# Side-chain changes in a minibinder against FecI

The starting design is a 64-residue helical minibinder that lays its second helix across the target, a putative RNA polymerase sigma factor FecI from unclassified Deltaproteobacteria.

Target sequence: MALADMDESSGPRLEFSQVFESHVSFVWRVLEHHGIRGDDVEDAAQEVFIIVAKKLATLNDPSCLRSWLFGIARRVAASHRRRAHVRREQLASDPGKDSADMGQHARNEQVEALTRLESVLGELKEEQRMAFILREVEQLSIQEVAQALGCPLQTAYSRVKAAREHVIAAFREPNPQEVVDAG

Starting design: MSEEQLERLERKLKEALSLVPDPDEGIIVRVIFLKILLRFARGRPFIDPEEMMERVLERVKRNQ

Here is the predicted structure of the unmutated complex.
């Protein structure tokens, strides 16, 4: 639209409300990846965006926005995980929480697929899983994934590729040998 | 979630799948859809699942 031409004037590169509306889901997913429980994610996300509001003007390259947000969210998650552990969590009861929450809000067939998806993604190493989520779900470029994960471009590429192959293999129909045994 | 929203999301999924003849790429598109549904089913009011699916569709059009 007409406002898209404002970049020539180097005016406000990014507005806080635009960043929030465009990236709250990305921040939310990053926090969950780093172990924040579903019921605590909203508070942690608020902490992230309070920091963003204070520091957005220090972001010198808007194309780095998502990797910059990833770094903030990772730091907030580490702090929040420490406070939650001290507060009440004695053991890691978080790993199963997402599956139980999904069952309340999805159809039966989708619940099975979601449960399988979480299991398949859980088999990946953390960096591969996050690379897949960032690339495929959050639609970051490979360059943005590399920046977000703090790794070389080639490493981000291979992590995404390995994760894709793992997911594809897991969700491809059971091989005919298994099906033939049933019939 | 509203039934109307789910129907719109499913239409975008079908459109994306129709543009992806490779079954392996279709699996990836379906996995992305499931992750978007998971986020929406958890009642996150600030997440726009239709925008997320639209971005997937745009990428599919560009790649294939």
């Amino acid at each position: 639209m007409a406002l898209a031409d404002m970049d020539e004037s180097s005016g406000p590169r990014l507005e806080f409300s635009q960043v929030f509306e465009s990236h709250v889901s990305f921040v939310w997913r990053v926090l969950e990846h780093h172990g924040i429980r579903g019921d605590d994610v909203e508070d942690a996300a608020q902490e992230v965006f309070i920091i963003v509001a204070k520091k957005l003007a220090t972001l010198n390259d808007p194309s780095c926005l998502r990797s910059w947000l990833f770094g903030i969210a990772r730091r907030v998650a580490a702090s929040h995980r420490r406070r939650a552990h001290v507060r009440r969590e004695q053991l890691a009861s978080d790993p199963g929480k997402d599956s139980a929450d999904m069952g309340q809000h999805a159809r039966n067939e989708q619940v099975e697929a979601l449960t399988r998806l979480e299991s398949v993604l859980g088999e990946l190493k953390e960096e591969q899983r996050m690379a897949f989520i960032l690339r495929e779900v959050e639609q970051l470029s490979i360059q943005e994934v590399a920046q977000a994960l703090g790794c070389p471009l080639q490493t981000a590429y291979s992590r995404v590729k390995a994760a894709r192959e793992h997911v594809i293999a897991a969700f491809r129909e059971p091989n005919p040998q298994e099906v033939v045994d049933a019939g | 979630m509203s039934e109307e929203q789910l129907e719109r999301l499913e239409r975008k999924l079908k459109e994306a799948l129709s543009l992806v003849p490779d079954p392996d790429e279709g699996i990836i598109v379906r996995v992305i859809f499931l992750k978007i549904l998971l986020r929406f089913a958890r009642g996150r009011p600030f997440i726009d699942p239709e925008e997320m699916m639209e971005r997937v569709l745009e990428r599919v059009k560009r790649n294939q």

The binder's Ile27, Ile28 and Val31 rest on a hydrophobic target patch that includes Phe132, Val167, Ile168 and Phe171. Beside them, binder Asp24 and Glu25 form salt bridges with target Arg172 and Arg164. The far end of the helix and the following loop meet the target around Trp28, while Arg59 in the binder's third helix pairs with target Glu136.

All structures and effects described here come from computational prediction, and none has been confirmed by experiment. Each trial is compared with the parent sequence, meaning the best design up to that point.

## Trial 1: R39Q

R39Q is predicted to improve binding greatly. In the binder's second helix, Arg39 forms a salt bridge with target Glu32 but also sits against the like charge of target Arg29. Gln39 still packs on Arg29, and hydrogen bonds to both its backbone and target His33. Binder Arg42 also gains a salt bridge with target Glu118. Replacing a repulsive charge with a neutral hydrogen-bonding group probably explains the gain, and Gln39 enters the parent sequence.

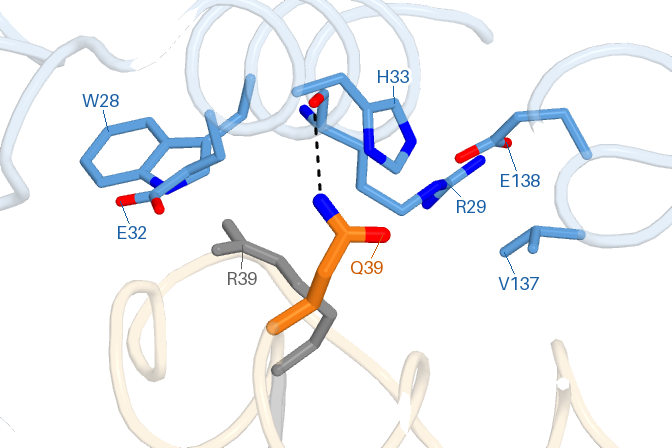
R39Q near target Trp28, Arg29, Glu32 and His33, with the old side chain in gray, the new one in orange and target residues in blue. Each close-up shows one of several predicted models, with close polar atoms joined by dashes; only those that persist from model to model count as bonds in the text.

## Trial 2: V31M, I32F, L34Y

With V31M, I32F and L34Y, the design is expected to be a much weaker binder. All three enlarge side chains in the middle of the second helix. Met31 reaches target Leu117 but loses Phe132 and Val167, Phe32 keeps target Val137 but loses Glu136, and Tyr34 moves from target Leu114 to Gln110 and Ala113. Binder Gln39 loses its hydrogen bonds too. The combined bulk may keep the helix from seating properly, and the set is dropped.

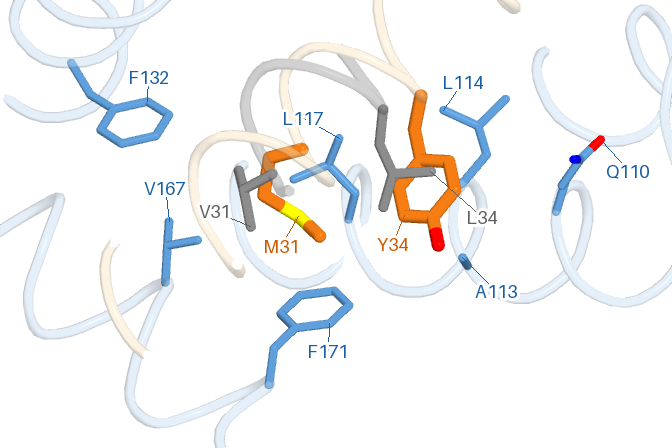
V31M and L34Y among target Gln110, Ala113, Leu114, Leu117, Phe132, Val167 and Phe171.

## Trial 3: K35Q

K35Q is predicted to impair binding. The binder's Lys35 lies along target Leu117, Leu121 and Val137, whereas the shorter Gln35 retains only Val137. Nearby, binder Gln39 loses its hydrogen bond to the backbone of target Arg29. The cost may come from these lost contacts in this particular parent sequence, rather than from any need for positive charge. Lys35 stays.

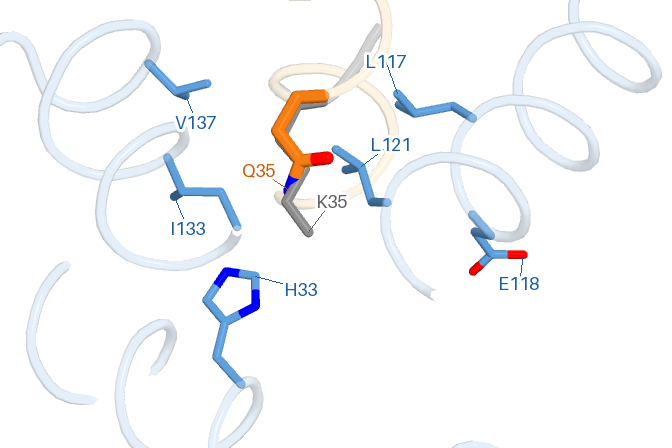
K35Q beside target His33, Leu117, Leu121 and Val137.

## Trial 4: K14S, I27M, R55H

Combining K14S, I27M and R55H gives what is expected to be a weaker binder. Position 14, in the first helix, has no lasting target contact either way. His55 removes a positive charge near target Arg29 and Arg66 but only grazes Gln139. The likeliest cost is at binder position 27, where branched isoleucine covers target Ile168, Phe171 and Arg172 and flexible methionine holds only Phe171. None is kept.

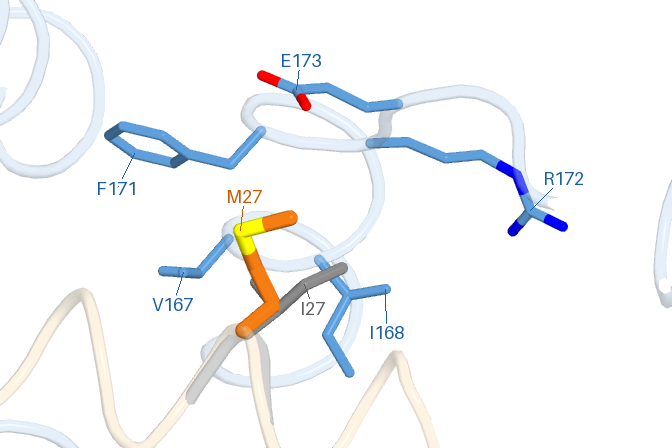
I27M facing target Val167, Ile168, Phe171 and Arg172.

## Trial 5: R44N

R44N is predicted to improve binding. In the parent sequence, the loop residue Arg44 just brushes target Ala100, while the compact Asn44 settles against target Trp28. Binder Arg59 also gains a hydrogen bond to the backbone of target Glu136, although Gln39 gives up some contacts. A short polar side chain seems to fit beside the tryptophan ring better than a long charged one. Asn44 is carried forward.

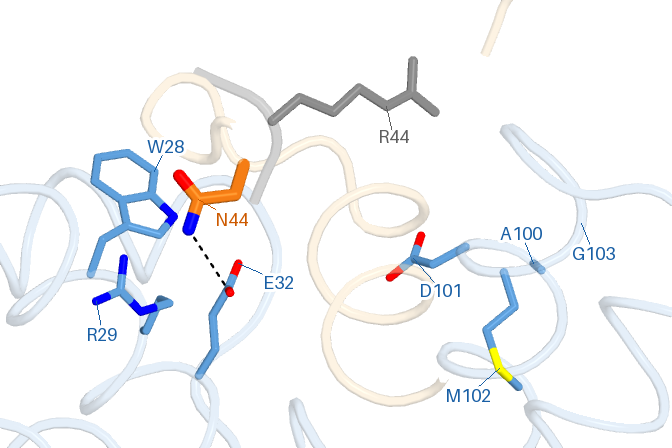
R44N with target Trp28, Arg29 and Ala100.

## Trial 6: D24W, L37K, R42H, N44H

Together, D24W, L37K, R42H and N44H are predicted to impair binding severely. The variant cannot be placed reliably on the target, so its contacts are unknown. It gives up the side chains that link binder Asp24 to target Arg172, Arg42 to target Asp98 and Glu118, and Asn44 to target Trp28. Removing salt bridges at both ends of the helix is a plausible cause. The parent sequence stands.

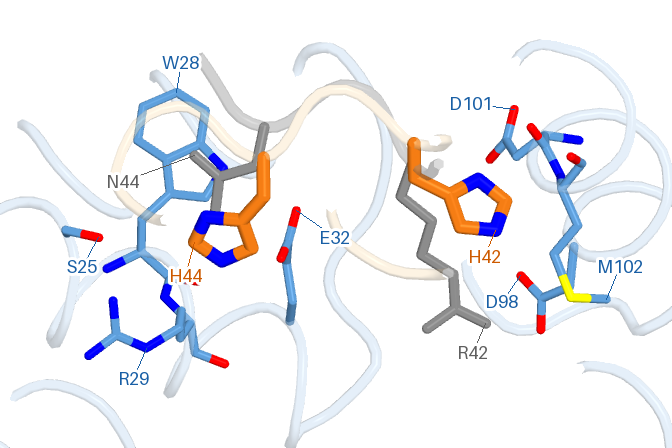
R42H and N44H, with the variant laid onto the earlier design's pose, near target Trp28, Glu32 and Asp98.

## Trial 7: M1H, E25Y, G43P, R62Y

The variant carrying M1H, E25Y, G43P and R62Y is expected to be a far weaker binder. Tyr25 replaces the salt bridge to target Arg164 with a glancing contact, and the other new residues make no sustained contact with the target. Pro43 may strain the binder's loop, which would fit the loss of the backbone hydrogen bond between binder Phe46 and target Ser25. The causes cannot be separated, and all four are discarded.

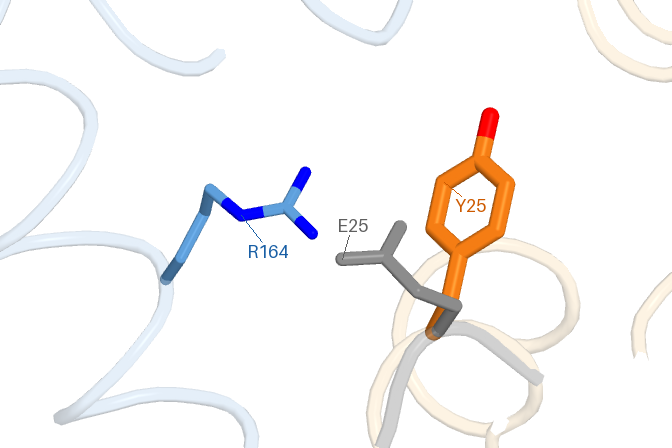
E25Y next to target Arg164.

## Trial 8: F46Y

F46Y is predicted to leave binding essentially unchanged. Either ring at this loop position packs against target Val24, Ser25 and Trp28, and the backbone hydrogen bond to Ser25 persists. The added hydroxyl finds no evident partner, so the ring appears to do the work. The parent sequence keeps Phe46.

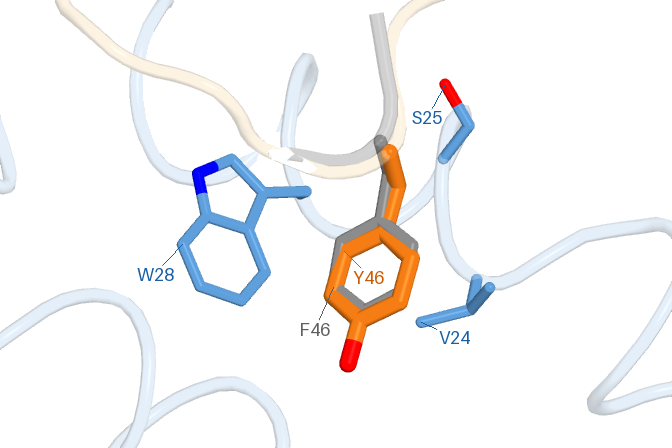
F46Y against target Val24, Ser25 and Trp28.

## Trial 9: K35Q

K35Q, now made with Asn44 present, is expected to bind about as well as the parent sequence. Here lysine and glutamine both touch target Leu117 and Val137, so the packing lost in trial 3 is not lost again. The same substitution can evidently cost something in one background and nothing in another. It is not adopted.

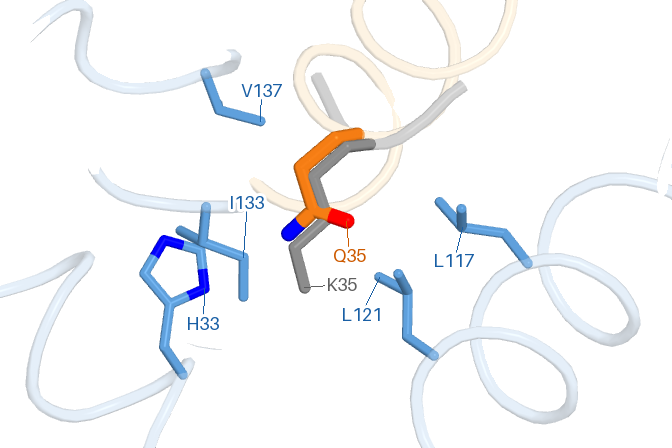
K35Q near target Leu117, Leu121, Ile133 and Val137.

## Trial 10: I28Q, K35S, R59E, R62Q

I28Q, K35S, R59E and R62Q are predicted to impair binding heavily, and no dependable bound arrangement emerges. In the parent sequence, Ile28 nestles among target Phe132, Glu136, Arg164 and Ile168, where a polar amide would probably be hard to bury. R59E puts an acid where the binder had a salt bridge to target Glu136, inviting repulsion. Those two are the main suspects, though neither is tested alone, and the set is rejected.

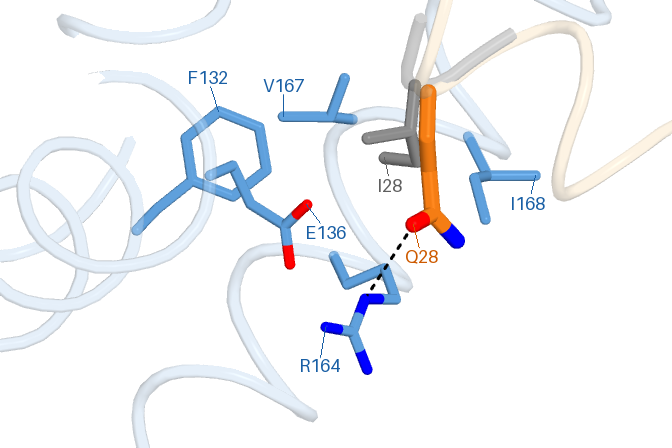
I28Q amid target Phe132, Glu136, Arg164, Val167 and Ile168.

## Trial 11: V31A, K35D, F46Y

V31A, K35D and F46Y yield what is expected to be a stronger binder. Ala31 gives up valine's packing on target Phe132, Val167 and Phe171, and Asp35 only skims its target neighbours, including His33 and Val137. Tyr46 keeps the contacts of phenylalanine, and binder Ile28 gains target Val167.

The contacts do not readily explain the gain. Since F46Y alone is neutral, the smaller residues at 31 and 35 may be letting the helix settle more comfortably. All three join the parent sequence.

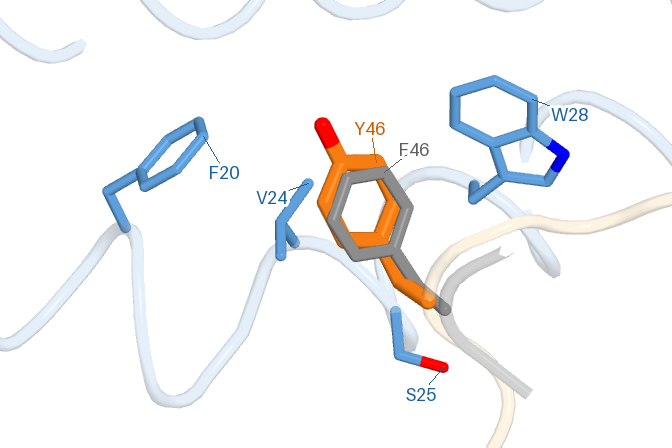
F46Y with target Phe20, Val24, Ser25 and Trp28.

## Trial 12: L34Y

For L34Y, the prediction is little change in binding. Tyr34 keeps leucine's contacts with target Ala113 and Leu114 but loses Phe171. The position can therefore hold a ring, at least beside binder Ala31, which suggests that tyrosine alone does not account for trial 2. Leu34 remains.

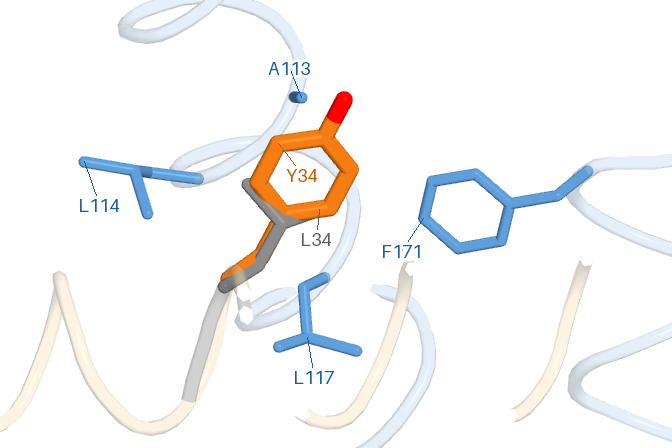
L34Y alongside target Ala113, Leu114, Leu117 and Phe171.

## Trial 13: K14E, E25Q, A41R, I47M

K14E, E25Q, A41R and I47M are together predicted to improve binding. Arg41 reaches target Leu114, where alanine touched Met102, and binder Leu37 gains packing on target Gln110. Gln25 holds target Arg164 by a hydrogen bond in place of the salt bridge. Met47 lightly touches target Ser25 and Arg29, and Glu14 makes no stable target contact. Extra packing near the end of the helix may help, but no single substitution can be credited. All four are carried forward.

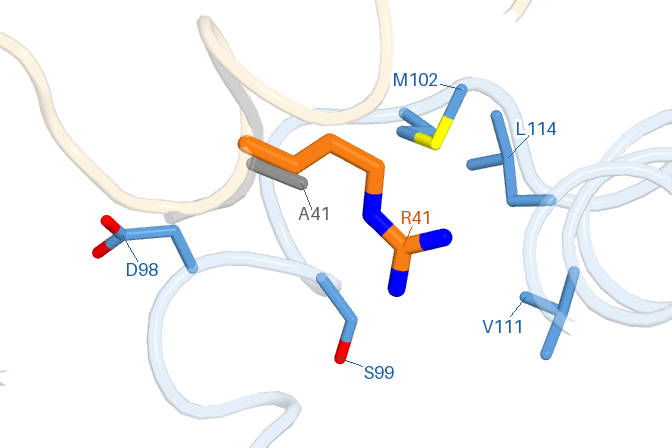
A41R near target Asp98, Met102, Val111 and Leu114.

## Trial 14: R55K

With R55K, predicted binding stays about level. This third-helix residue hydrogen bonds to target Gln139 through its backbone, which lysine does equally well. Lys55 avoids arginine's close approach to target Arg29 and Arg66, but binder Arg41 loses target Leu114, and the effects may cancel. Arg55 is retained.

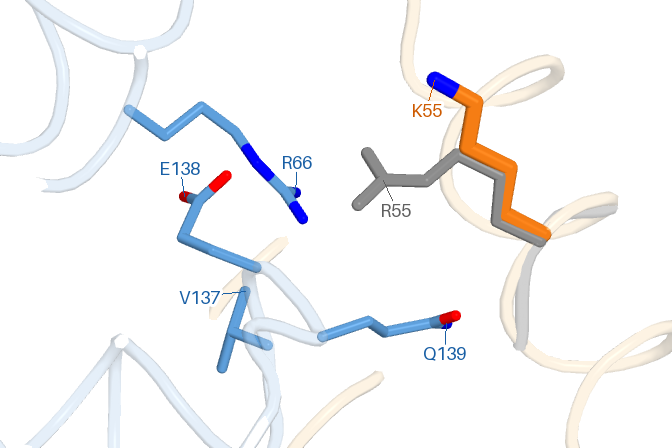
R55K with target Arg66, Glu138 and Gln139.

## Trial 15: Q39V

Q39V is expected to make a weaker binder. Val39 still touches target Arg29, but loses both the packing and the hydrogen bond that glutamine makes with target His33. Read with trial 1, this suggests that being uncharged is only part of the requirement, and that reach and a polar tip also matter. Gln39 stays.

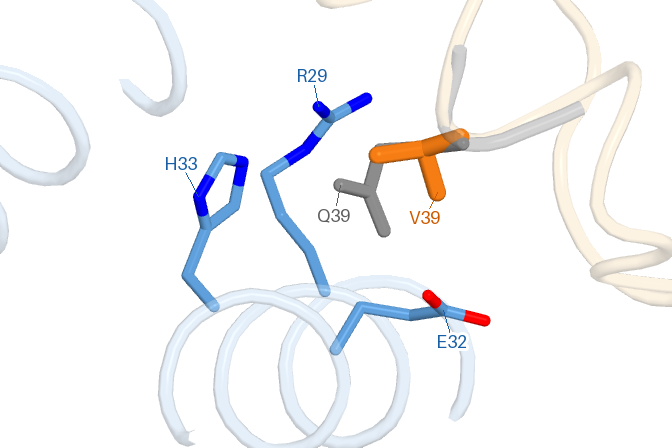
Q39V beside target Arg29, Glu32 and His33.

## Trial 16: I27Y, L37F, R55L

The combination of I27Y, L37F and R55L is predicted to impair binding. Tyr27 keeps target Ile168, Phe171 and Arg172 but misses Val167. Phe37 adds target Leu114 as binder Arg41 loses it, and Leu55 lacks the backbone hydrogen bond to target Gln139. The larger rings may simply displace existing packing, and the parent sequence is unchanged.

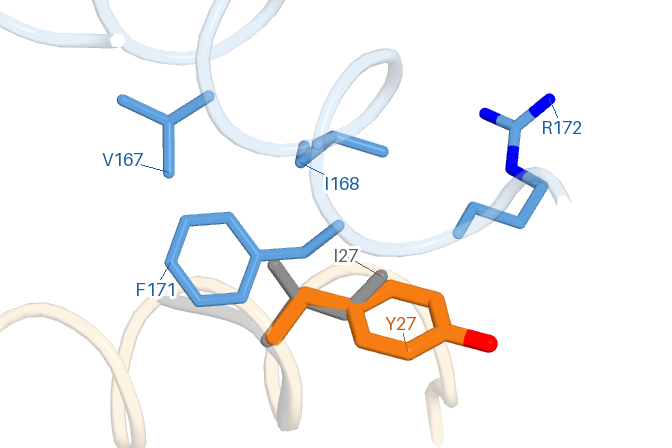
I27Y against target Val167, Ile168, Phe171 and Arg172.

## Trial 17: D24A, I27E, R41Y, R55Q

With D24A, I27E, R41Y and R55Q, a weaker binder is expected. Tyr41 packs on target His105, Ala106 and Leu114 and hydrogen bonds to Gln110, while Gln55 preserves the backbone bond to target Gln139. However, Ala24 loses the salt bridge to target Arg172, and Glu27 brings a charge to the hydrophobic patch, retaining only target Ile168. These losses probably outweigh the new contacts, and the set is not kept.

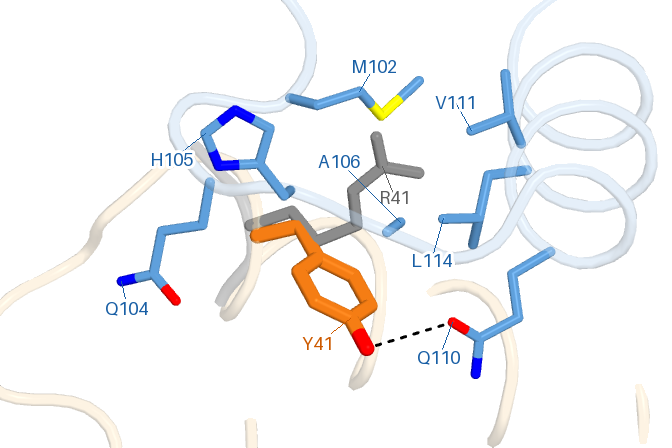
R41Y among target His105, Ala106, Gln110 and Leu114.

## The best design

The best design is the one from trial 13, which carries K14E, E25Q, V31A, K35D, R39Q, A41R, R44N, F46Y and I47M. It is expected to be a much stronger binder than the starting design, and its interface is modelled with confidence.

Final sequence: MSEEQLERLERKLEEALSLVPDPDQGIIVRAIFLDILLQFRRGNPYMDPEEMMERVLERVKRNQ

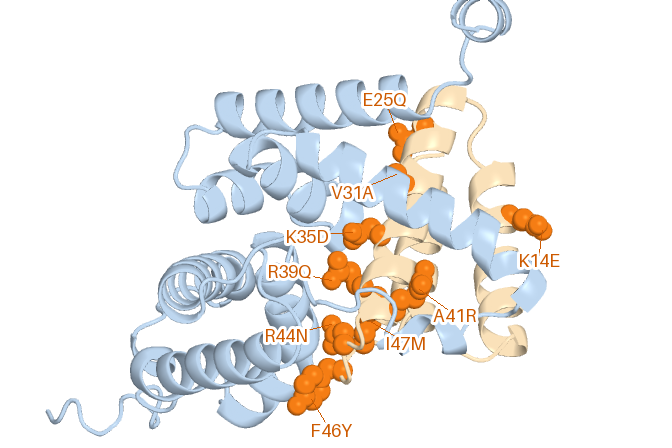
The final complex, with the target in pale blue, the binder in pale orange and the side chains that differ from the start as orange spheres.

## What this target wants from a binder

The predictions favor branched hydrophobic residues at binder positions 27 and 28, covering the target patch around Val167 and Ile168. Every variant that replaces either isoleucine fares worse, though always with other substitutions present. Further along the helix, they favor small residues at 31 and 35 in combination, and accept leucine or tyrosine at 34.

The clearest single preferences are neutral amides: Gln39 between target Arg29 and His33, and Asn44 against target Trp28. Position 46 works with either phenylalanine or tyrosine. The best model also keeps salt bridges from binder Asp24, Arg42 and Arg59 to target Arg172, Glu118 and Glu136 respectively, and a hydrogen bond from Gln25 to target Arg164.

The predictions argue against arginine or valine at 39 and, less directly, against polar residues at 27 or 28, enlarging 31, 32 and 34 at once, and removing the flanking salt bridges.